# Mutations in a minibinder against nucleoside 2-deoxyribosyltransferase

The binder covers a surface of strands, flanking helices and proline-rich loops on nucleoside 2-deoxyribosyltransferase from Candidatus Saccharibacteria. Aromatic and small nonpolar side chains lie there among charged ones.

Target sequence: MNSTPPATPPAVFCSYAFTGEDEAVVRARMRTVVAALEQVGCAVYCNLFDPAWPSYHTPGEFIRRALSVLPQYDMVLVIQASSRRSEGMLMEVGAALALGKPIVLAQHHSVGQQSYLSDKLIATRTEVWRSEAELPAVVQRLVSNDSEICQL

Starting binder, 89 residues: MSFEELLRRVYESARKAPQSEADRKALERAKRETLEETGGDPEIAEALEDFVRAYARAVRKGRDDEEARFRLNRAYVRLRRALRKFFSR

This is the structural model for those sequences.
């Protein structure tokens, strides 16, 4: 059956590091990422824009919410801006692997080989970015329909 | 009708509804047809109303309203999940 209807754009769960980062920088980056994904039709989860965000007081509350939401989404997009470990990001990646969710990684070039998240057993696709201006195109390519990637 | 075709019909009908009275009527028809095709499933009925309401609010609030966009994305995902569960039975 080669005459398939157009695929519905995926629902994308965004995973990123927040704790210990410059909040304004992270919010601007994720705003850009969300806008780029929405431009190509994706429904995007990013908890920075959850109106309930002010009611979460501990990291545990954010993680519990993320784990309750993650099963509803098709894939995880990880935005890695540094080699600094994020416990929340790693827990979300681990949950995604356990649930069989595809993971794609947008990795800042400064990370290099300091992170194993680009391992193919973890992230099925990785793209390296250098500047914030590249992120819209990078994330849009990463969430492309896998049929274009899995050419046989 | 496939899961993907039904979901696309609902989404496009909600998107077009603010443009004209004809498009508003088409949305109401799409809502009815969806419920008929899914056997009046109460989870789908609730998710469909929530999605339509969230979409209308997002249009009213404008592109830059981050809360409305977040709520719309959540409502869409919940509708999609409810429909997928039905078609997997």
């Amino acid at each position: 059956m080669n005459s398939t209807p157009p695929a519905t754009p995926p629902a994308v769960f965004c995973s990123y590091a927040f704790t210990g980062e410059d909040e304004a920088v992270v919010r601007a980056r994720m705003r850009t990422v969300v806008a780029a994904l929405e431009q190509v039709g994706c429904a995007v989860y990013c908890n920075l824009f959850d109106p309930a965000w002010p009611s979460y007081h501990t990291p545990g509350e954010f993680i519990r919410r993320a784990l309750s939401v993650l099963p509803q989404y098709d894939m995880v997009l990880v935005i890695q801006a540094s080699s600094r470990r994020s416990e929340g990001m790693l827990m979300e990646v681990g949950a995604a692997l356990a649930l069989g969710k595809p993971i794609v990684l947008a990795q800042h070039h400064s990370v290099g080989q300091q992170s194993y998240l680009s391992d193919k057993l973890i992230a099925t696709r990785t793209e390296v970015w250098r500047s914030e201006a590249e992120l819209p195109a990078v994330v849009q390519r990463l969430v492309s329909n896998d049929s274009e990637i899995c050419q046989l | 009708m496939s899961f993907e075709e039904l979901l696309r019909r609902v989404y496009e009908s909600a998107r077009k509804a603010p443009q004209s009275e004809a498009d508003r009527k088409a949305l109401e028809r799409a809502k009815r047809e969806t419920l008929e095709e899914t056997g009046g499933d109460p989870e789908i009925a609730e998710a469909l109303e929530d999605f339509v309401r969230a979409y209308a609010r997002a249009v009213r609030k404008g592109r830059d309203d981050e809360e409305a966009r977040f709520r719309l994305n959540r409502a869409y995902v919940r509708l999609r999940r409810a429909l997928r569960k039905f078609f997997s039975r």

The starting design meets this surface through helix 4. All structures and effects on binding are computed, and none has been tested by experiment. Each mutant is made from, and compared with, the best design so far, called the parent.

## R80H

In brief, predicted binding with R80H is far worse. In helix 4, binder R80 forms a salt bridge with target D74 and hydrogen-bonds to the backbone of target P9. The mutant cannot be placed reliably on the target. Histidine, shorter and mostly uncharged, probably cannot maintain these interactions.

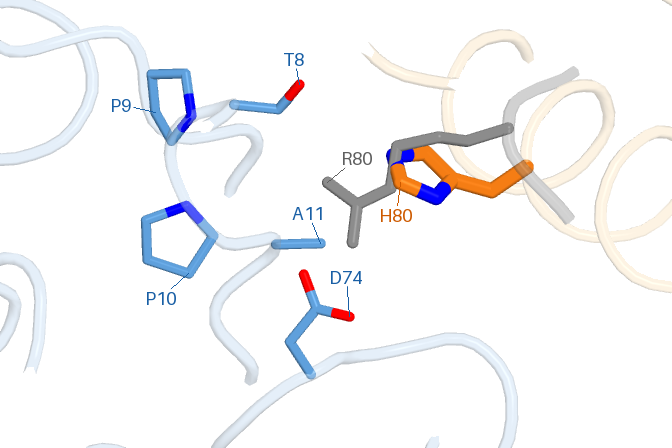
R80H overlaid on the parent's pose, with the old side chain gray, the new one orange and target residues, including P9 and D74, blue. These views use one predicted model apiece and draw its polar contacts as dashes; the text goes by what most predictions agree on, which may be fewer bonds.

## R74E

Once R74E is introduced, the modeled interaction weakens. Binder R74 in helix 4 lies against target Y45 and V69 and hydrogen-bonds to target Q72 and Y73, although it is near the like-charged target R65. The mutant's binding mode is uncertain. In this background, giving up the arginine's contacts may cost more than relieving the repulsion gains.

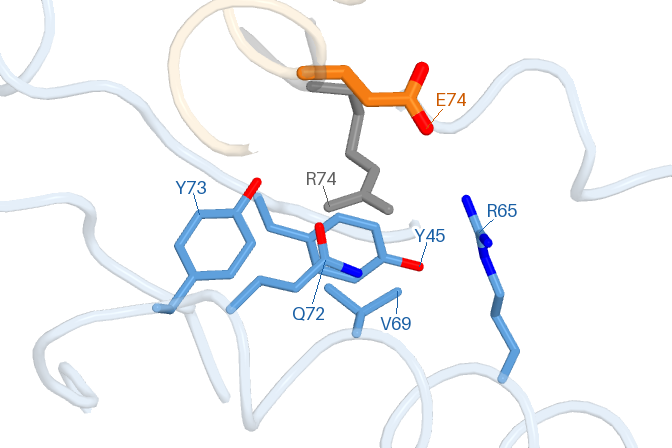
R74E with target Y45, R65, V69, Q72 and Y73.

## E66N/R80W/R81I

Judged against the parent, E66N/R80W/R81I confers greatly diminished predicted binding, with no dependable orientation. In the parent's helix 4, E66 pairs with target R31 and touches target F49, while R81 rests on target Q72. Removing the charges that meet target R31 and D74 is a plausible cause, but the mutations cannot be separated.

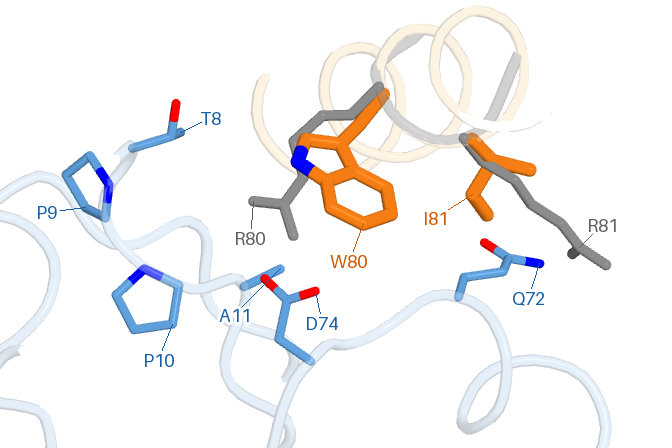
R80W and R81I overlaid on the parent's pose, with target P9, Q72 and D74.

## L7S/Y76F/V77E

L7S/Y76F/V77E is classified as strongly affinity-reducing in the model, which finds no convincing pose. Binder L7 in helix 1 has no consistent target contact, whereas binder Y76 touches target A43, and binder V77 sits against target Q72 and Y73. A carboxylate in place of that valine may be costly to bury.

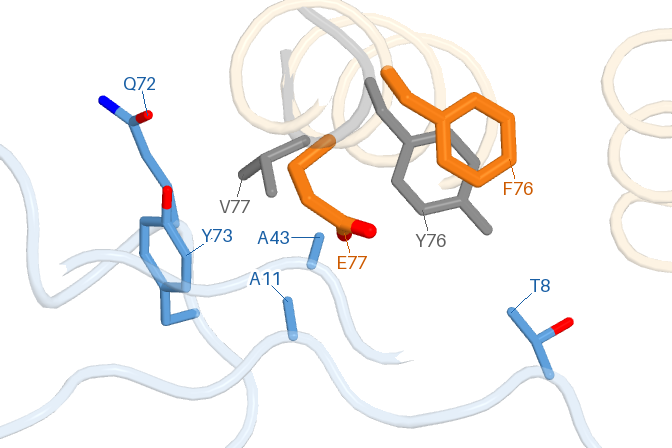
V77E and Y76F overlaid on the parent's pose, with target A43, Q72 and Y73.

## R81F

For R81F, the prediction is improved binding relative to the parent. The arginine contacts only target Q72, while phenylalanine also reaches target P71, and an aromatic ring against proline plausibly supplies the gain. Elsewhere, binder E66 loses contact with target F49, and binder Y76 with target A43. This mutant becomes the parent.

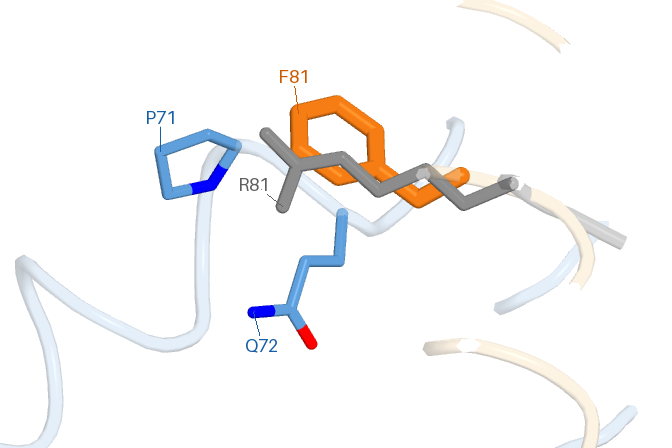
R81F with target P71 and Q72.

## F70M/V77L/R84L

The short verdict on F70M/V77L/R84L is much worse predicted binding, and its placement is unresolved. In the parent's helix 4, F70 nestles among target Y45, F49, D50 and P51; V77 meets target A11, Q72 and Y73; and R84 pairs with target D74. Lost aromatic packing, crowding by leucine and removal of the salt bridge could each contribute.

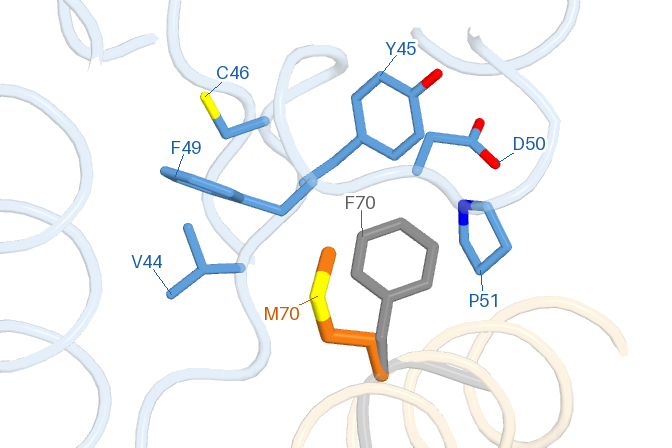
F70M overlaid on the parent's pose, with target Y45, F49, D50 and P51.

## D64G/R74E/R84K

With D64G/R74E/R84K in place, the modeled interaction strengthens. Binder E74 trades the arginine's contacts for a salt bridge with target R65, and binder K84 preserves the bridge to target D74. Binder loop position 64 stays off the interface. Elsewhere in the binder, R15 hydrogen-bonds to the backbone of target E38, Y76 regains target A43, and R78 nears the like-charged target R65.

Because R74E alone was unfavorable, its effect appears to depend on context, perhaps the glycine, the lysine or the inherited phenylalanine. All three mutations are carried forward.

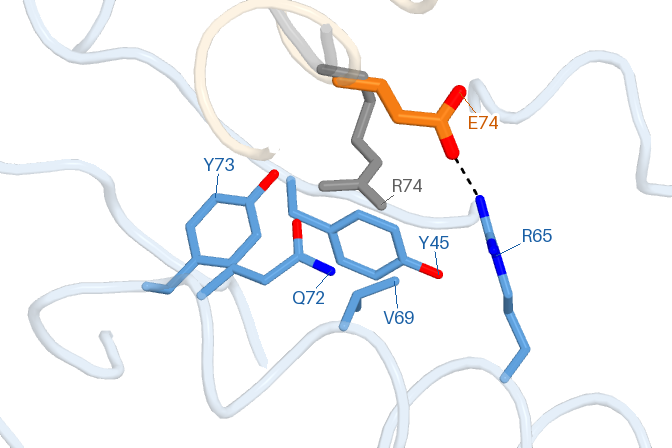
R74E with target Y45, R65, Q72 and Y73.

## Y76H/V77A/F81H

Compared with the parent, Y76H/V77A/F81H confers improved predicted binding. Binder H76 still touches target A43. Binder A77 keeps target Y73 but releases A11 and Q72, and binder H81 keeps target Q72 but releases P71.

The pose shifts, bringing binder E4 and L7 onto target T8 and binder E66 back onto target F49. The hydrogen bond from binder R15 disappears, as does the close approach of binder R78 to target R65. Smaller side chains may together let the binder settle more favorably. This mutant becomes the parent.

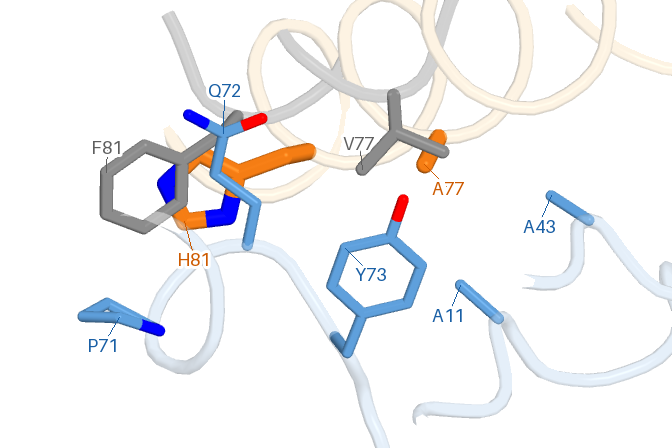
V77A and F81H with target A11, P71, Q72 and Y73.

## F3W/R15K/H76R

F3W/R15K/H76R falls in the predicted affinity-reducing class. In binder helix 1, position 3 still only grazes target T8, and position 15 has no stable contact. Binder R76 retains target A43 and adds a hydrogen bond to the backbone of target G41. Binder N73, R80 and H81 gain contacts with target A43, P10 and P71, respectively. These gains do not explain the decline.

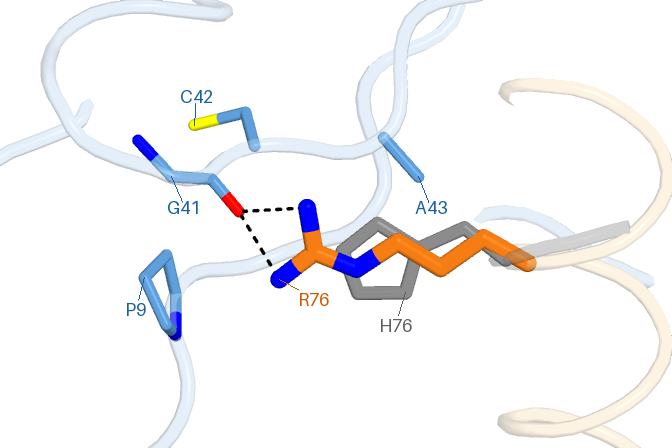
H76R with target G41, C42 and A43.

## L7Y/R80F/H81E

The computed call for L7Y/R80F/H81E is sharply weakened binding, without a well-defined complex. In the parent, L7 touches target T8, H81 touches target Q72, and R80 makes polar bonds to target T8, P9 and D74. Phenylalanine can form none of these bonds, which fits the R80H result, although the other mutations may contribute.

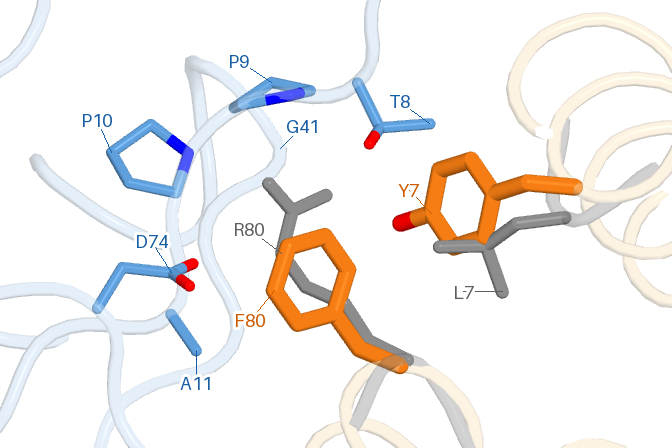
R80F and L7Y overlaid on the parent's pose, with target T8, P9 and D74.

## R15K/I44V/R71N

In a word, the predicted effect of R15K/I44V/R71N is neutral. Binder positions 15 in helix 1 and 44 in helix 3 make no persistent target contact, and position 71 in helix 4 merely brushes target P51 with either side chain. Little seems to depend on them, and the parent is retained.

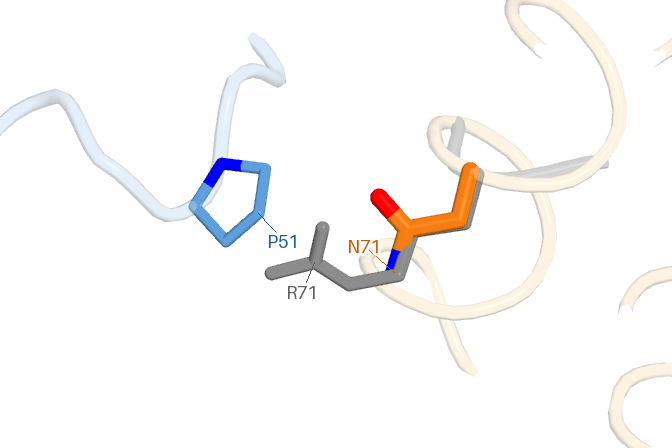
R71N with target P51.

## K16R

After K16R is introduced, the modeled interaction persists essentially unaltered. This helix 1 substitution conserves the charge, and neither side chain steadily engages the target. It is not carried forward.

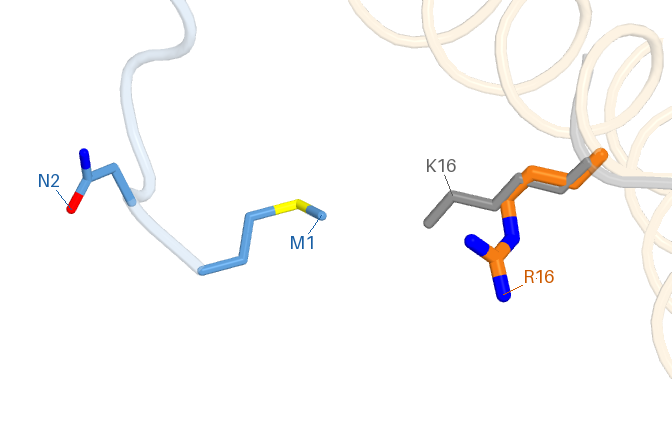
K16R with target M1 and N2.

## F3M/E4L/E67R

Set against the parent, F3M/E4L/E67R gives markedly diminished predicted binding. Binder position 3 loses its glancing contact with target T8, L4 keeps target T8 but loses A7, and binder R80 no longer hydrogen-bonds to T8. Binder position 67 in helix 4 still lies on target P51. The modest contact changes hardly explain so large a loss, and the more positive charge may matter.

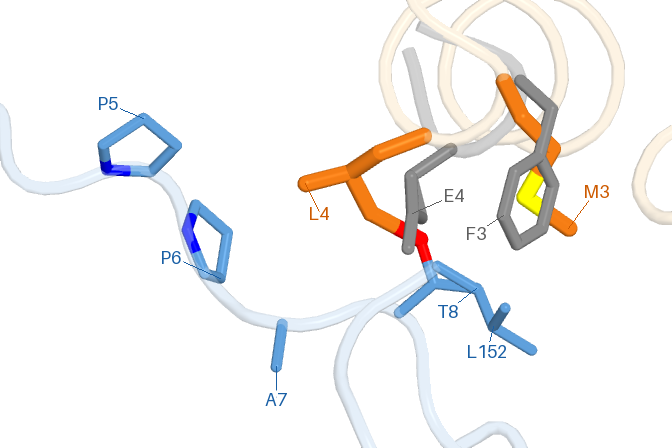
E4L and F3M with target P5, P6, A7 and T8.

## L7K/F70M/E74D

The model classes L7K/F70M/E74D as strongly affinity-reducing and leaves its position uncertain. Lysine puts a charge where leucine met target T8, methionine removes the ring beside target Y45 and F49, and aspartate may be too short to pair well with target R65. No single cause is isolated.

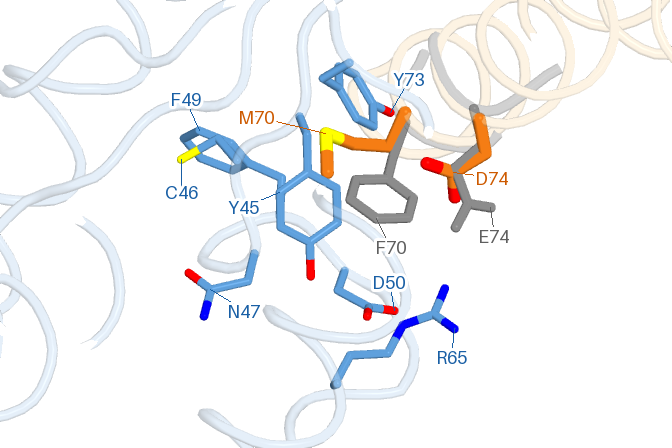
F70M and E74D overlaid on the parent's pose, with target Y45, F49 and R65.

## E4S/R8Y/H81V

For E4S/R8Y/H81V, binding is predicted to be much weaker than the parent's, and no reliable pose emerges. In the parent, E4 lies along target A7 and T8, R8 in helix 1 skims target P5, P6 and T8, and H81 meets target Q72. Serine and valine may lack the reach of the residues they replace.

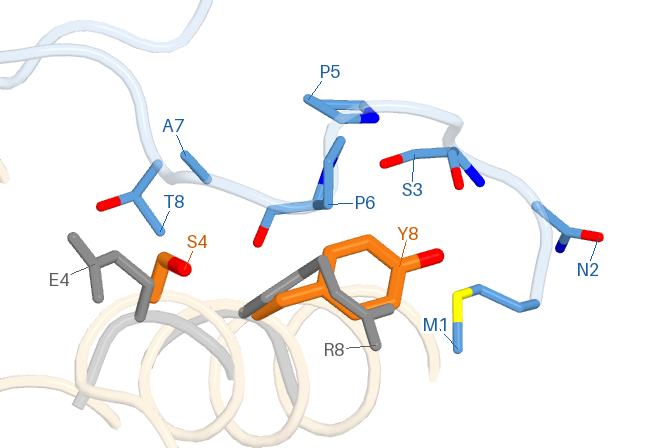
E4S and R8Y overlaid on the parent's pose, with target P5, P6, A7 and T8.

## L7F/R8S/H81F

L7F/R8S/H81F is best summed up as neutral for predicted binding. Binder F7 maintains packing against target T8, which binder S8 only grazes. Binder F81 contacts target P71 as well as Q72, and binder E4 gains a hydrogen bond to the backbone of target T8. The added contacts bring no clear advantage, and the parent stays.

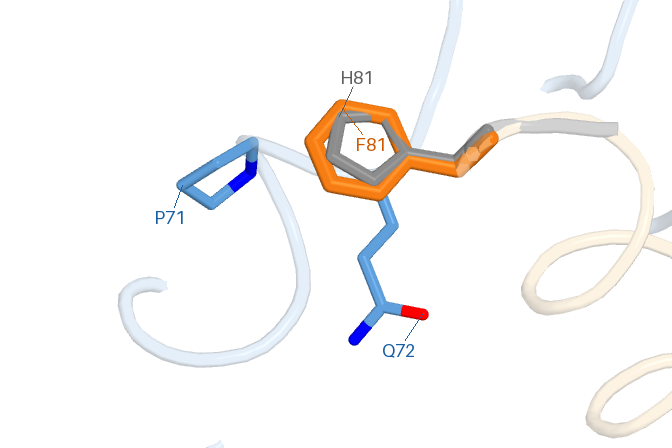
H81F with target P71 and Q72.

## E4S/R15N/E66M

Once E4S/R15N/E66M is introduced, the modeled interaction weakens greatly. Binder S4 only skims target P5, P6 and T8, and binder position 15 remains unengaged. Binder M66 lies against target R31 and F49 but cannot form the salt bridge to R31. That loss and the looser contact at position 4 may outweigh new packing of binder Y11, F70 and K84 against target G41, C46 and L152, respectively.

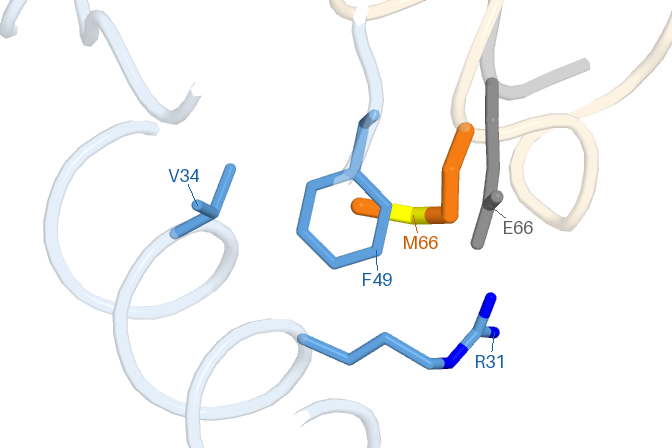
E66M with target R31, V34 and F49.

## D64G/R74E/Y76H/V77A/R81H/R84K

The best design carries these six mutations and is predicted to bind far better than the start, with a confidently modeled interface.

Final binder: MSFEELLRRVYESARKAPQSEADRKALERAKRETLEETGGDPEIAEALEDFVRAYARAVRKGRGDEEARFRLNEAHARLRHALKKFFSR

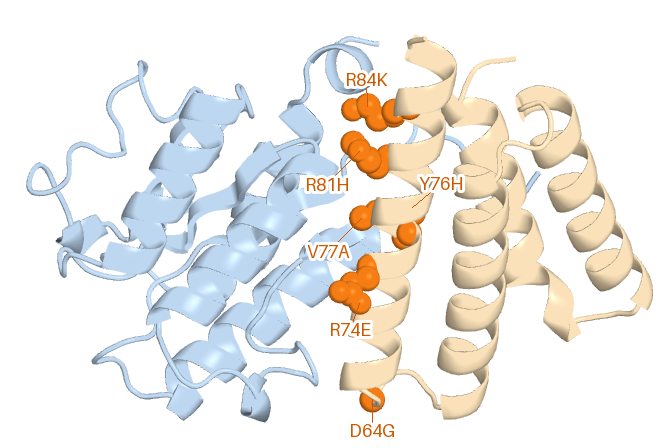
The final complex, with the target pale blue, the binder pale orange and side chains that differ from the start as orange spheres.

## What the predictions favor

The predictions favor an interface carried by binder helix 4, with aromatic F70 against target Y45, F49, D50 and P51. Complementary charges flank it: binder E66 and E74 face target R31 and R65, binder R69 faces target E38, and binder R80 and K84 face target D74. Binder N73 hydrogen-bonds to target E38 and the V44 backbone. The long, positive R80 has direct support from a single mutation, whereas E74 is favored only in combination.

The preferred binder also has a small residue at 77, rings at 76 and 81, and E4 and L7 against the target's N-terminal loop. Binder positions 15, 16, 44 and 71 tolerate some change. The predictions argue against replacing binder R80. Less directly, since these changes occur only alongside others, they disfavor methionine at 70, loss of glutamate at 4 or 66, and leucine or glutamate at 77.